The target was a bacterial acetyltransferase.

Target sequence: MADIKQGDHKFYTGEDENNPETVITYNDVSDDQIEINHTGVPSEMGGQGLGTALVEAVVNYARDNGKKVSATCPFAAKVIEKHPEFQDVYKG

Starting binder sequence: GVKAAIRKIVEENGDDDLKDQVDDILDSGSDDDDDDDSVSDAAADAILDILKSYDKKIHSQVKAVIEAS

A model of the two together, with the target as the first chain:
């Protein structure tokens, strides 16, 4: 089971925040909004749902901290659109 | 055909979520006929945008297939 950790403007797997195995990054748009800008899952780690798990980690962080989420990363945007449970914080 | 090649690249190199997203575009961007002969410019652009935000290798492979068709 992947252990997703929080780093500086990212959530990631692996032992080293600076050399993650998988990662999702975001920008602070404002005090109350973050924007997912990249999702990185190497092809050899595909088929494990890690992309969705990374998006979920960002969504949970935003929900717990009263923030909204937007996405310039099309993969993340479509994951959120497919999962109604992520859409309470999604600003499209 | 081009659609089959794209599905194969994504299946072999991506994950289930990526495959689902690409398949949705290919299935809705084309008529429901038996023919695998074409991908619209809009569908190609949407697929390439998703792949670019996911993995550069898969993006390059699919782009090459589209351009070679």
């Amino acid at each position: 089971m992947a252990d997703i950790k929080q780093g500086d403007h990212k959530f990631y797997t692996g032992e080293d925040e600076n050399n993650p195995e998988t990662v999702i990054t975001y920008n602070d748009v404002s005090d109350d909004q973050i924007e997912i800008n990249h999702t990185g899952v190497p092809s050899e780690m595909g088929g494990q749902g890690l992309g969705t798990a990374l998006v979920e980690a960002v969504v949970n962080y935003a929900r717990d901290n009263g923030k909204k989420v937007s996405a310039t990363c099309p993969f993340a945007a479509k994951v959120i659109e497919k999962h109604p449970e992520f859409q309470d914080v999604y600003k499209g | 055909g081009v659609k089959a090649a794209i599905r194969k690249i994504v299946e072999e190199n991506g994950d289930d979520d990526l495959k689902d997203q690409v398949d949705d575009i290919l299935d809705s961007g084309s008529d429901d006929d038996d023919d695998d002969d074409s991908v619209s410019d809009a569908a190609a652009d949407a697929i390439l945008d998703i792949l670019k935000s996911y993995d550069k290798k898969i993006h390059s492979q699919v782009k090459a297939v589209i351009e070679a068709s």

All structures and binding outcomes described here were predicted by computer, not measured.

Against the target, the D16F+D20E mutant was predicted to perform worse than the starting design, which remained the incumbent. In the binder's second helix, Asp16 had made no steady contact, while Asp20 had formed a salt bridge with target Lys82. Glutamate keeps the charge but is longer, and phenylalanine adds a hydrophobic ring. The mutant could not be placed reliably on the target, so the cause remained unclear.

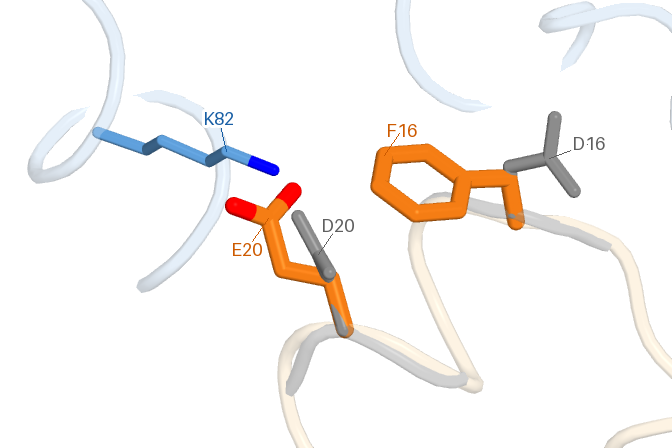
D16F+D20E laid onto the incumbent's pose near target Lys82, with old side chains gray, new ones orange and target residues blue. Throughout, dashed lines are the polar contacts of just the one model drawn; only those that persist from model to model count as bonds in the text.

With D17H, engagement with the target was expected to be impaired. Binder Asp17, also in the second helix, had hydrogen-bonded to target Thr52 and packed against target Phe75. No dependable pose emerged with histidine, perhaps because a larger, mostly neutral ring could not stand in for a compact carboxylate. The swap was dropped.

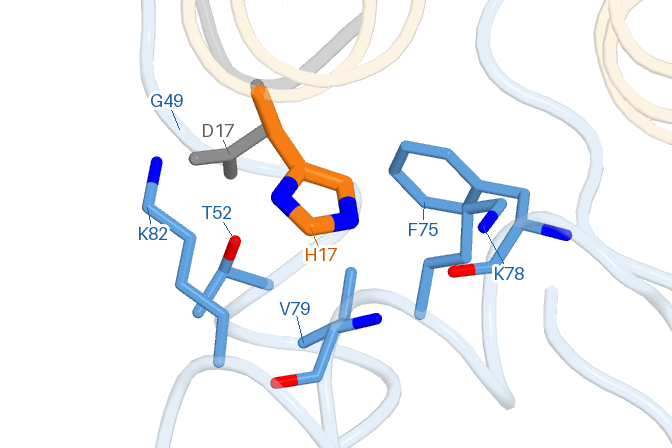
D17H overlaid on the incumbent's pose, with target Thr52, Phe75 and Lys82.

The predicted binding outlook for L18I+I50F was negative. Binder Leu18 and Ile50, from the second and third helices, had both rested on target Phe75, and Ile50 also on target Lys78. Both swaps kept hydrophobic character but changed shape, and the mutant's placement was uncertain. Shape may therefore have mattered around this ring. The incumbent stayed.

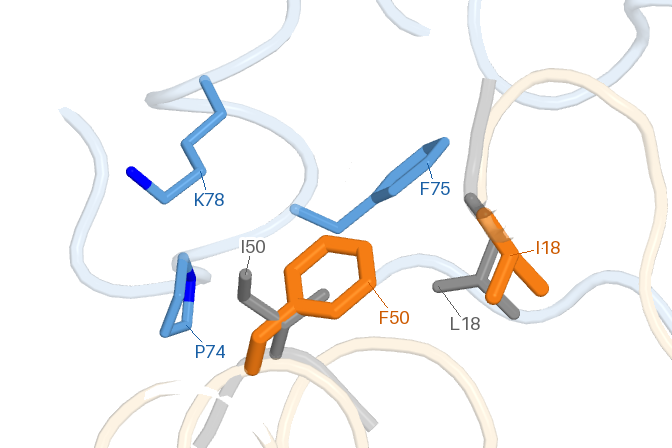
L18I+I50F overlaid on the incumbent's pose, with target Pro74, Phe75 and Lys78.

Predicted affinity after D15E stood above that of the incumbent. In the loop between the binder's first two helices, Asp15 had lain against target Gly46 and Gly47. Glu15 instead packed on target Gly49 and hydrogen-bonded to the backbone of target Gly51 and Thr52, and to the Thr52 side chain. Binder Asp17 also gained a hydrogen bond to target His83. The extra methylene probably let the carboxylate reach the start of a target helix, where exposed backbone amides suit a negative charge. This mutant became the incumbent.

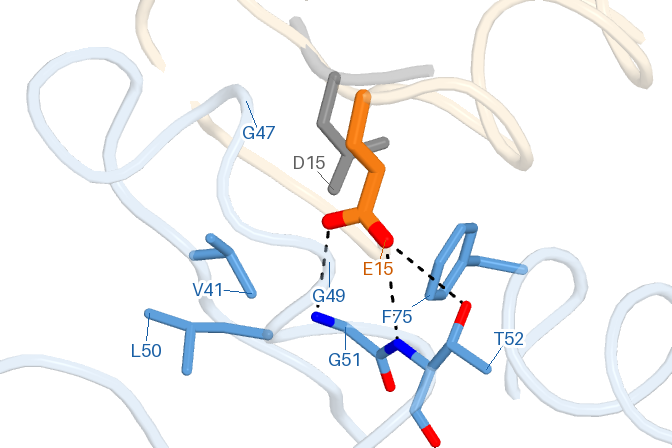
D15E with target Gly47, Gly49, Gly51 and Thr52.

With Q21I+D41P+D55N installed, the design was modelled as a superior binder, and all three swaps were kept. In the binder's second helix, Ile21 gave up the glutamine's hydrogen bond to the backbone of target Phe75 but packed on target Phe75, Lys78 and Lys82, plausibly using the lysines' hydrocarbon stems. In the loop after the binder's third helix, Asp55 had touched target Pro42 and bonded to the backbone of target Ser43, whereas Asn55 bonded to Ser43 itself and to the backbone of target Val41. An amide can donate hydrogen bonds, which a carboxylate cannot. Binder position 41 made no steady contact either way, and no swap could be credited alone.

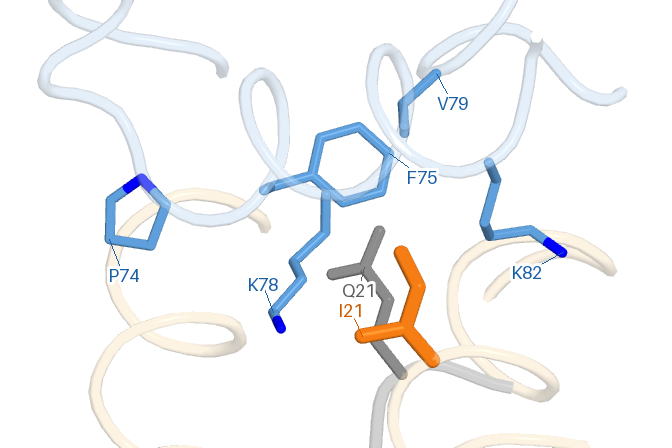
Q21I with target Phe75, Lys78, Val79 and Lys82.

In the prediction, N13Q+D16E+D33G seemed to help binding. Asn13, in the binder's first helix, had only grazed target Ser43 and Gly46. The longer Gln13 hydrogen-bonded to the backbone of target Val41, and its main chain bonded to that of target Gly47, a link previously made by binder Gly14. Binder Glu15 gained packing on target Phe75. Binder positions 16 and 33 had no steady contacts, making Gln13 a plausible but unproven contributor. The three swaps passed into the incumbent.

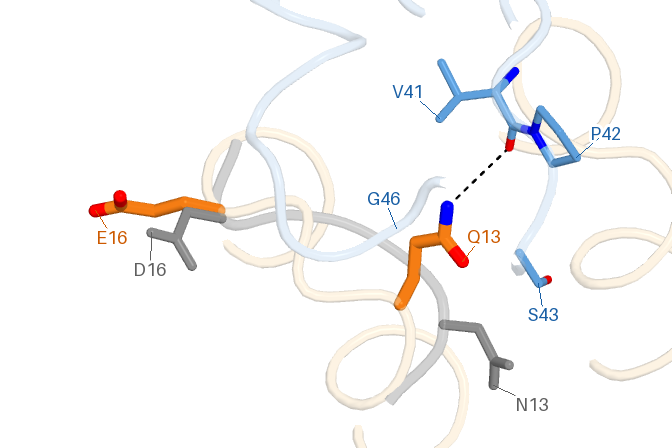
N13Q+D16E with target Val41, Pro42, Ser43 and Gly46.

The L18W+D49L mutant was predicted to perform far worse than the incumbent. Binder Leu18 had packed on target Phe75, and binder Asp49, in the third helix, on target Pro74. No credible complex was obtained. Tryptophan may have crowded Phe75, although the effect of the new leucine could not be separated. Neither swap was retained.

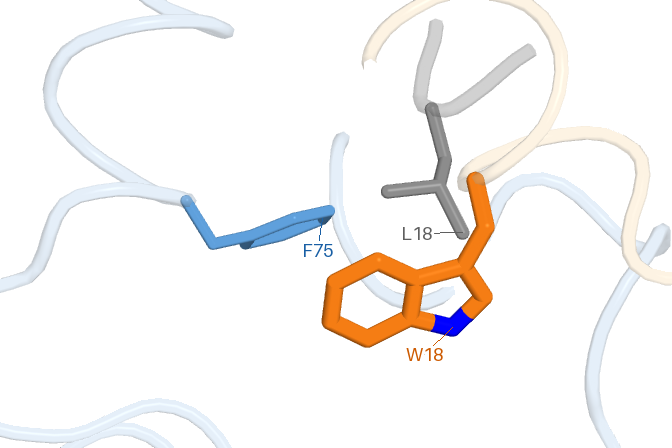
L18W beside target Phe75.

If the binder took on Q13Y, its engagement was expected to be severely impaired. Binder Tyr13 lost the glutamine's bonds to the backbone of target Val41 and Gly47 and merely brushed target Ser43, Gly46 and Gly47. The bond from binder Asn55 to target Ser43 also disappeared. This glycine-rich target loop apparently suited a slim, neutral amide better than a rigid ring. Gln13 stayed.

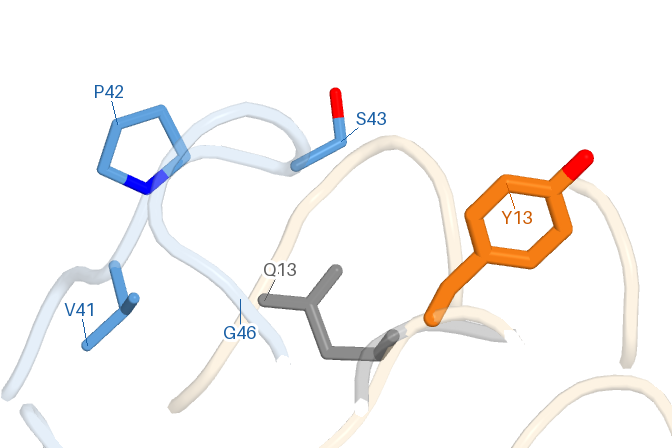
Q13Y with target Val41, Pro42, Ser43 and Gly46.

For E15R+I50W+Y54R, the computed outlook was strongly negative, and the incumbent stood. Binder Glu15 had bonded to target Gly51 and Thr52, binder Ile50 had packed on target Pro74, Phe75 and Lys78, and binder Tyr54 had lain against target Val41 and Phe75. The mutant found no convincing pose. Reversing the charge at the helix start, enlarging a packed side chain and replacing an aromatic ring with a cation could each have contributed.

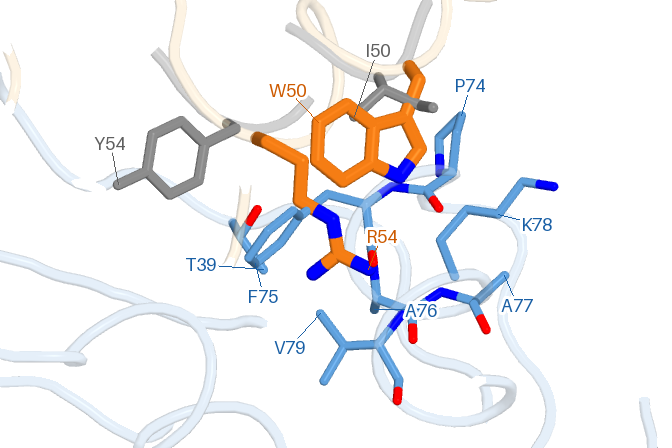
I50W+Y54R overlaid on the incumbent's pose, with target Thr39, Pro74, Phe75 and Lys78.

Y54H left predicted affinity far below that of the incumbent. At the end of the binder's third helix, His54 kept the tyrosine's main-chain bond to target Val41 and its packing on target Val41 and Phe75, and added a hydrogen bond to target Thr39. Elsewhere, however, binder Gln13 lost its bond to target Gly47, and binder Glu15 lost packing on target Gly51 and its bond to the backbone of target Thr52. The smaller, more polar ring may have shifted the binder's seating. The swap was rejected.

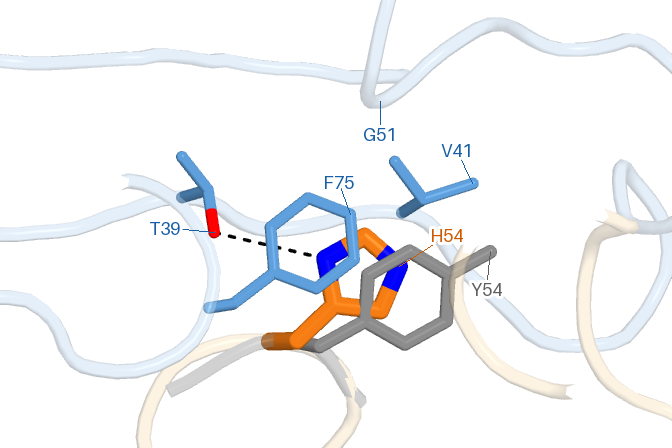
Y54H with target Thr39, Val41, Gly51 and Phe75.

Carrying V2T+E11A+D49A+K57A, the design was predicted to be a superior binder and became the incumbent. Binder Ala49 packed on target Pro74 as the aspartate had, position 57 in the fourth helix still only skimmed target Ser43, and positions 2 and 11 in the first made no steady contact. The contacts did not explain the gain, though alanine's preference for helices might have played a part.

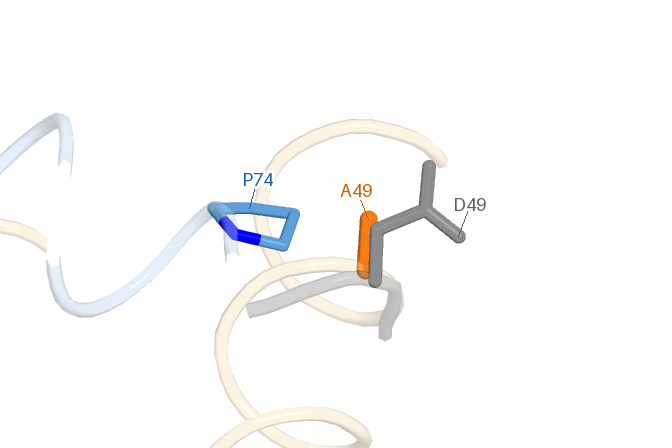
D49A beside target Pro74.

G29A+A46E appeared to help modelled binding, and both swaps were carried forward. In the binder's third helix, Ala46 had made no steady contact, whereas Glu46 formed a salt bridge with target Lys78. Binder Ser53 also gained a main-chain hydrogen bond with target Thr39. Binder Ala29 made no steady contact but may have steadied the second helix, so the salt bridge could not take sole credit.

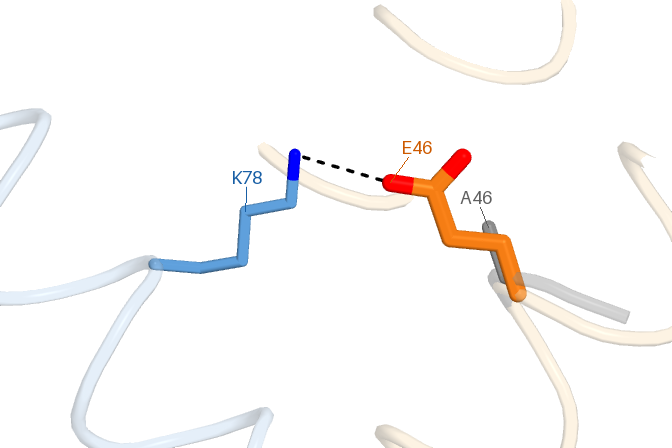
A46E beside target Lys78.

Against the target, E15D+L18F+D20P+I50K was computed to perform far worse than the incumbent, and it was discarded. It shortened the binder side chain that reached target Gly51 and Thr52, altered two that packed on target Phe75, and removed the acid paired with target Lys82. Proline can also disrupt a helix, and the new lysine risked repulsion from target Lys78. With no reliable pose, these possibilities could not be distinguished.

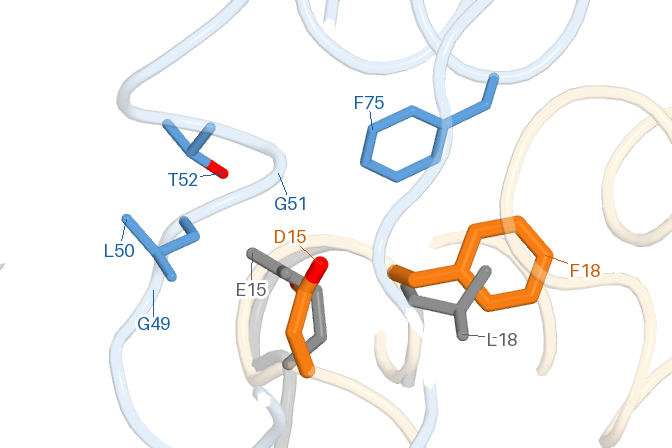
E15D+L18F overlaid on the incumbent's pose, with target Gly51, Thr52 and Phe75.

With Q13E+D34N+K56M+A57K, engagement was expected to be greatly weakened. Binder Glu13 hydrogen-bonded to target Ser43 but lost the main-chain link to target Gly47. Binder Glu15 came away from target Phe75, and binder Ser53 lost its main-chain pairing with target Thr39. Binder positions 34, 56 and 57 had little or no contact before or after. The new charge at position 13 was a possible cause, though untested alone. The incumbent was unchanged.

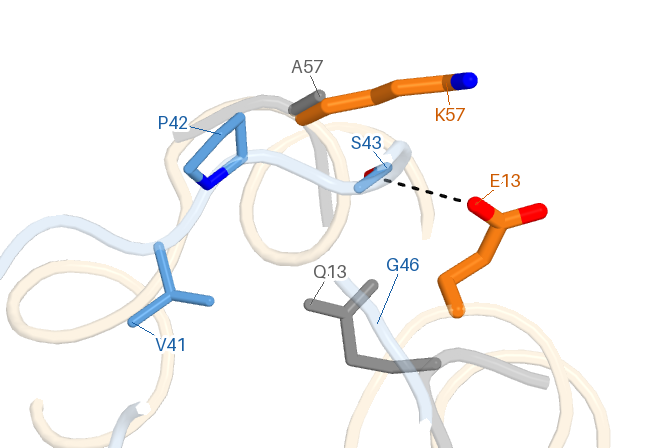
Q13E+A57K with target Val41, Pro42, Ser43 and Gly46.

The predicted outlook for L18A+Y54F+N55D was strongly negative. Binder Ala18 scarcely reached target Phe75, while binder Phe54 preserved the tyrosine's packing and added a main-chain bond to target Thr39. Binder Asp55 held target Ser43 but lost the bond to target Val41. Binder Glu15 gained backbone bonds to target Gly47, Gly49 and Leu50 while losing that to Thr52, and binder Gln13 released Gly47. The new bonds apparently did not compensate for the losses, and the mutant was set aside.

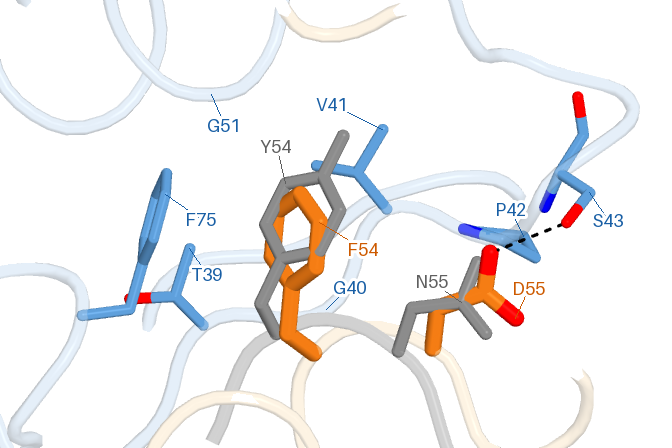
Y54F+N55D with target Thr39, Val41, Ser43 and Phe75.

Computed affinity after Q13M+D17T+N55M+A57L stood far below that of the incumbent, which was retained. Binder Asp17 had bonded to target Thr52 and His83, and binder Asn55 to target Val41 and Ser43. Binder Gln13 and Ala57 had lain by the same target loop as Asn55. The mutant had no trustworthy pose, possibly because nonpolar methionines and a neutral threonine could not sustain this polar network.

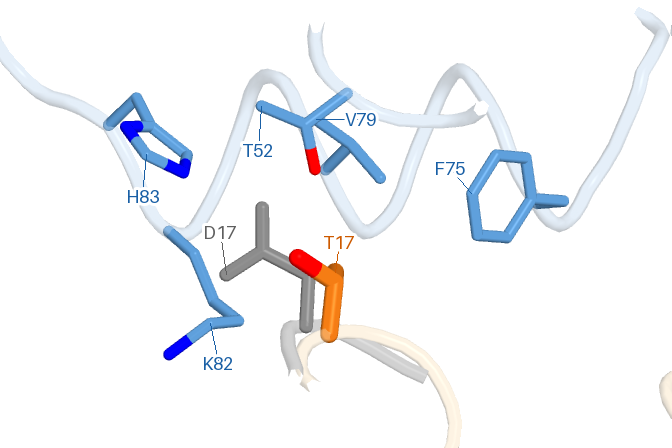
D17T overlaid on the incumbent's pose, with target Thr52, Lys82 and His83.

With Q13R+A49G+S53A installed, the design was predicted to be an inferior binder and was not adopted. Binder Arg13 lost the bond to target Gly47 and only grazed Gly46, while binder position 49 stayed at the fringe of target Pro74. In the binder's third helix, Ala53 kept contact with target Thr39 and Pro74 but lost the serine's packing on target Cys73 and its bond to the backbone of target Phe75. The missing hydroxyl may have accounted for part of the decline.

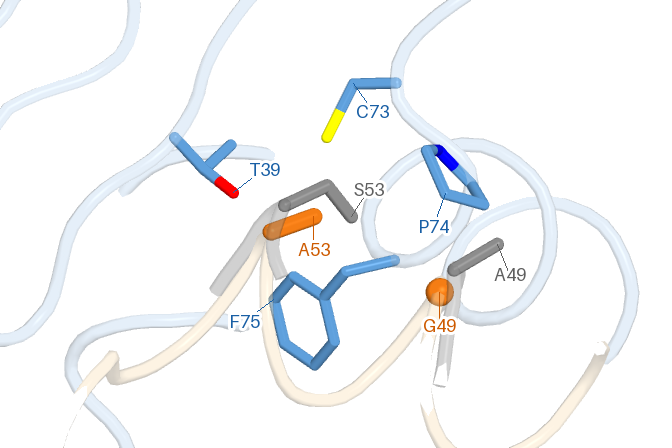
A49G+S53A with target Thr39, Cys73, Pro74 and Phe75.

In the model, I50L+Y54Q+N55K seemed to hurt binding badly. Binder Ile50 and Tyr54 had both packed on target Phe75, and binder Asn55 had bonded to target Val41 and Ser43. The mutant's position on the target was unresolved. Losing the aromatic ring and the short amide plausibly mattered, though even the conservative leucine could not be cleared. The incumbent held.

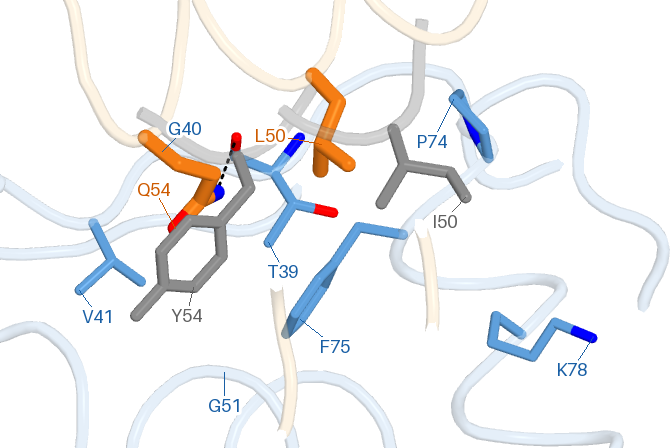
I50L+Y54Q with target Val41, Pro74, Phe75 and Lys78.

The Q13E+I21Q+N55V mutant was predicted to perform far worse than the incumbent and was dropped. Binder Ile21 had packed on target Lys78, Val79 and Lys82, while binder Gln13 and Asn55 had held the target loop spanning Val41 to Gly47. No reliable pose was found. A more polar residue on the helical face, together with the loss of both amides by the loop, may have loosened both regions.

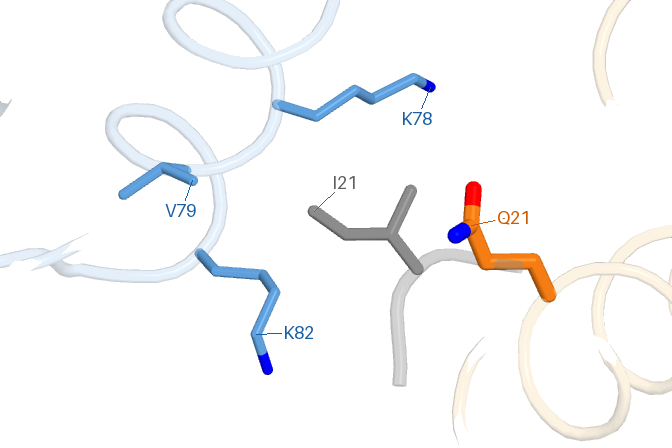
I21Q overlaid on the incumbent's pose, with target Lys78, Val79 and Lys82.

The best design overall combined D15E, Q21I+D41P+D55N, N13Q+D16E+D33G, V2T+E11A+D49A+K57A and G29A+A46E. It was predicted to bind far better than the starting design, with a confidently modelled interface.

Final binder sequence: GTKAAIRKIVAEQGEEDLKDIVDDILDSASDDGDDDDSVSPAAADEILAILKSYNKAIHSQVKAVIEAS

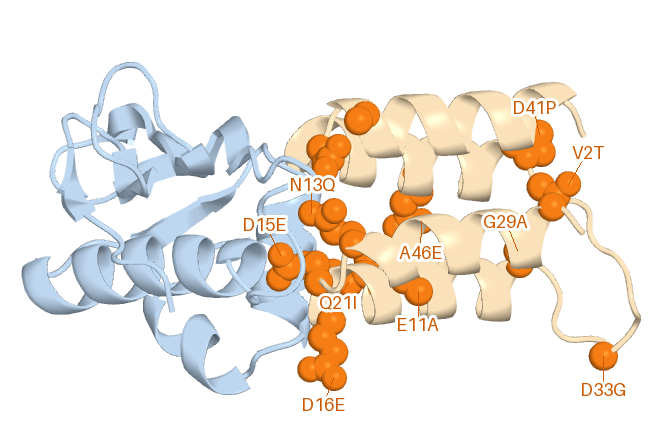
The whole final complex, with the target pale blue, the binder pale orange and side chains that differ from the start as orange spheres.

For this target, the predictions favored a hydrophobic cluster bordered by well-placed polar groups. Binder Leu18, Ile50 and Tyr54 surrounded target Phe75, and binder Ile21 covered target Lys78, Val79 and Lys82. The clearest single gain came from glutamate at binder position 15, long enough to reach the helix start at target Gly51 and Thr52. Further acids served at binder position 17, facing target Thr52 and His83, and at 20 and 46, facing target Lys82 and Lys78. The loop from target Val41 to Gly47 was best matched by neutral amides, binder Gln13 and Asn55, while the small hydroxyl of binder Ser53 reached the backbone of target Phe75.

The predictions argued most directly against tyrosine at binder position 13 and histidine at 17 or 54, each tested alone. Less certainly, since those swaps came in groups, they disfavored reshaping Leu18 or Ile50, placing a charge at 13, and replacing Glu15, Ser53 or Asn55. They also favored preserving the existing network over adding a hydrogen bond at its expense.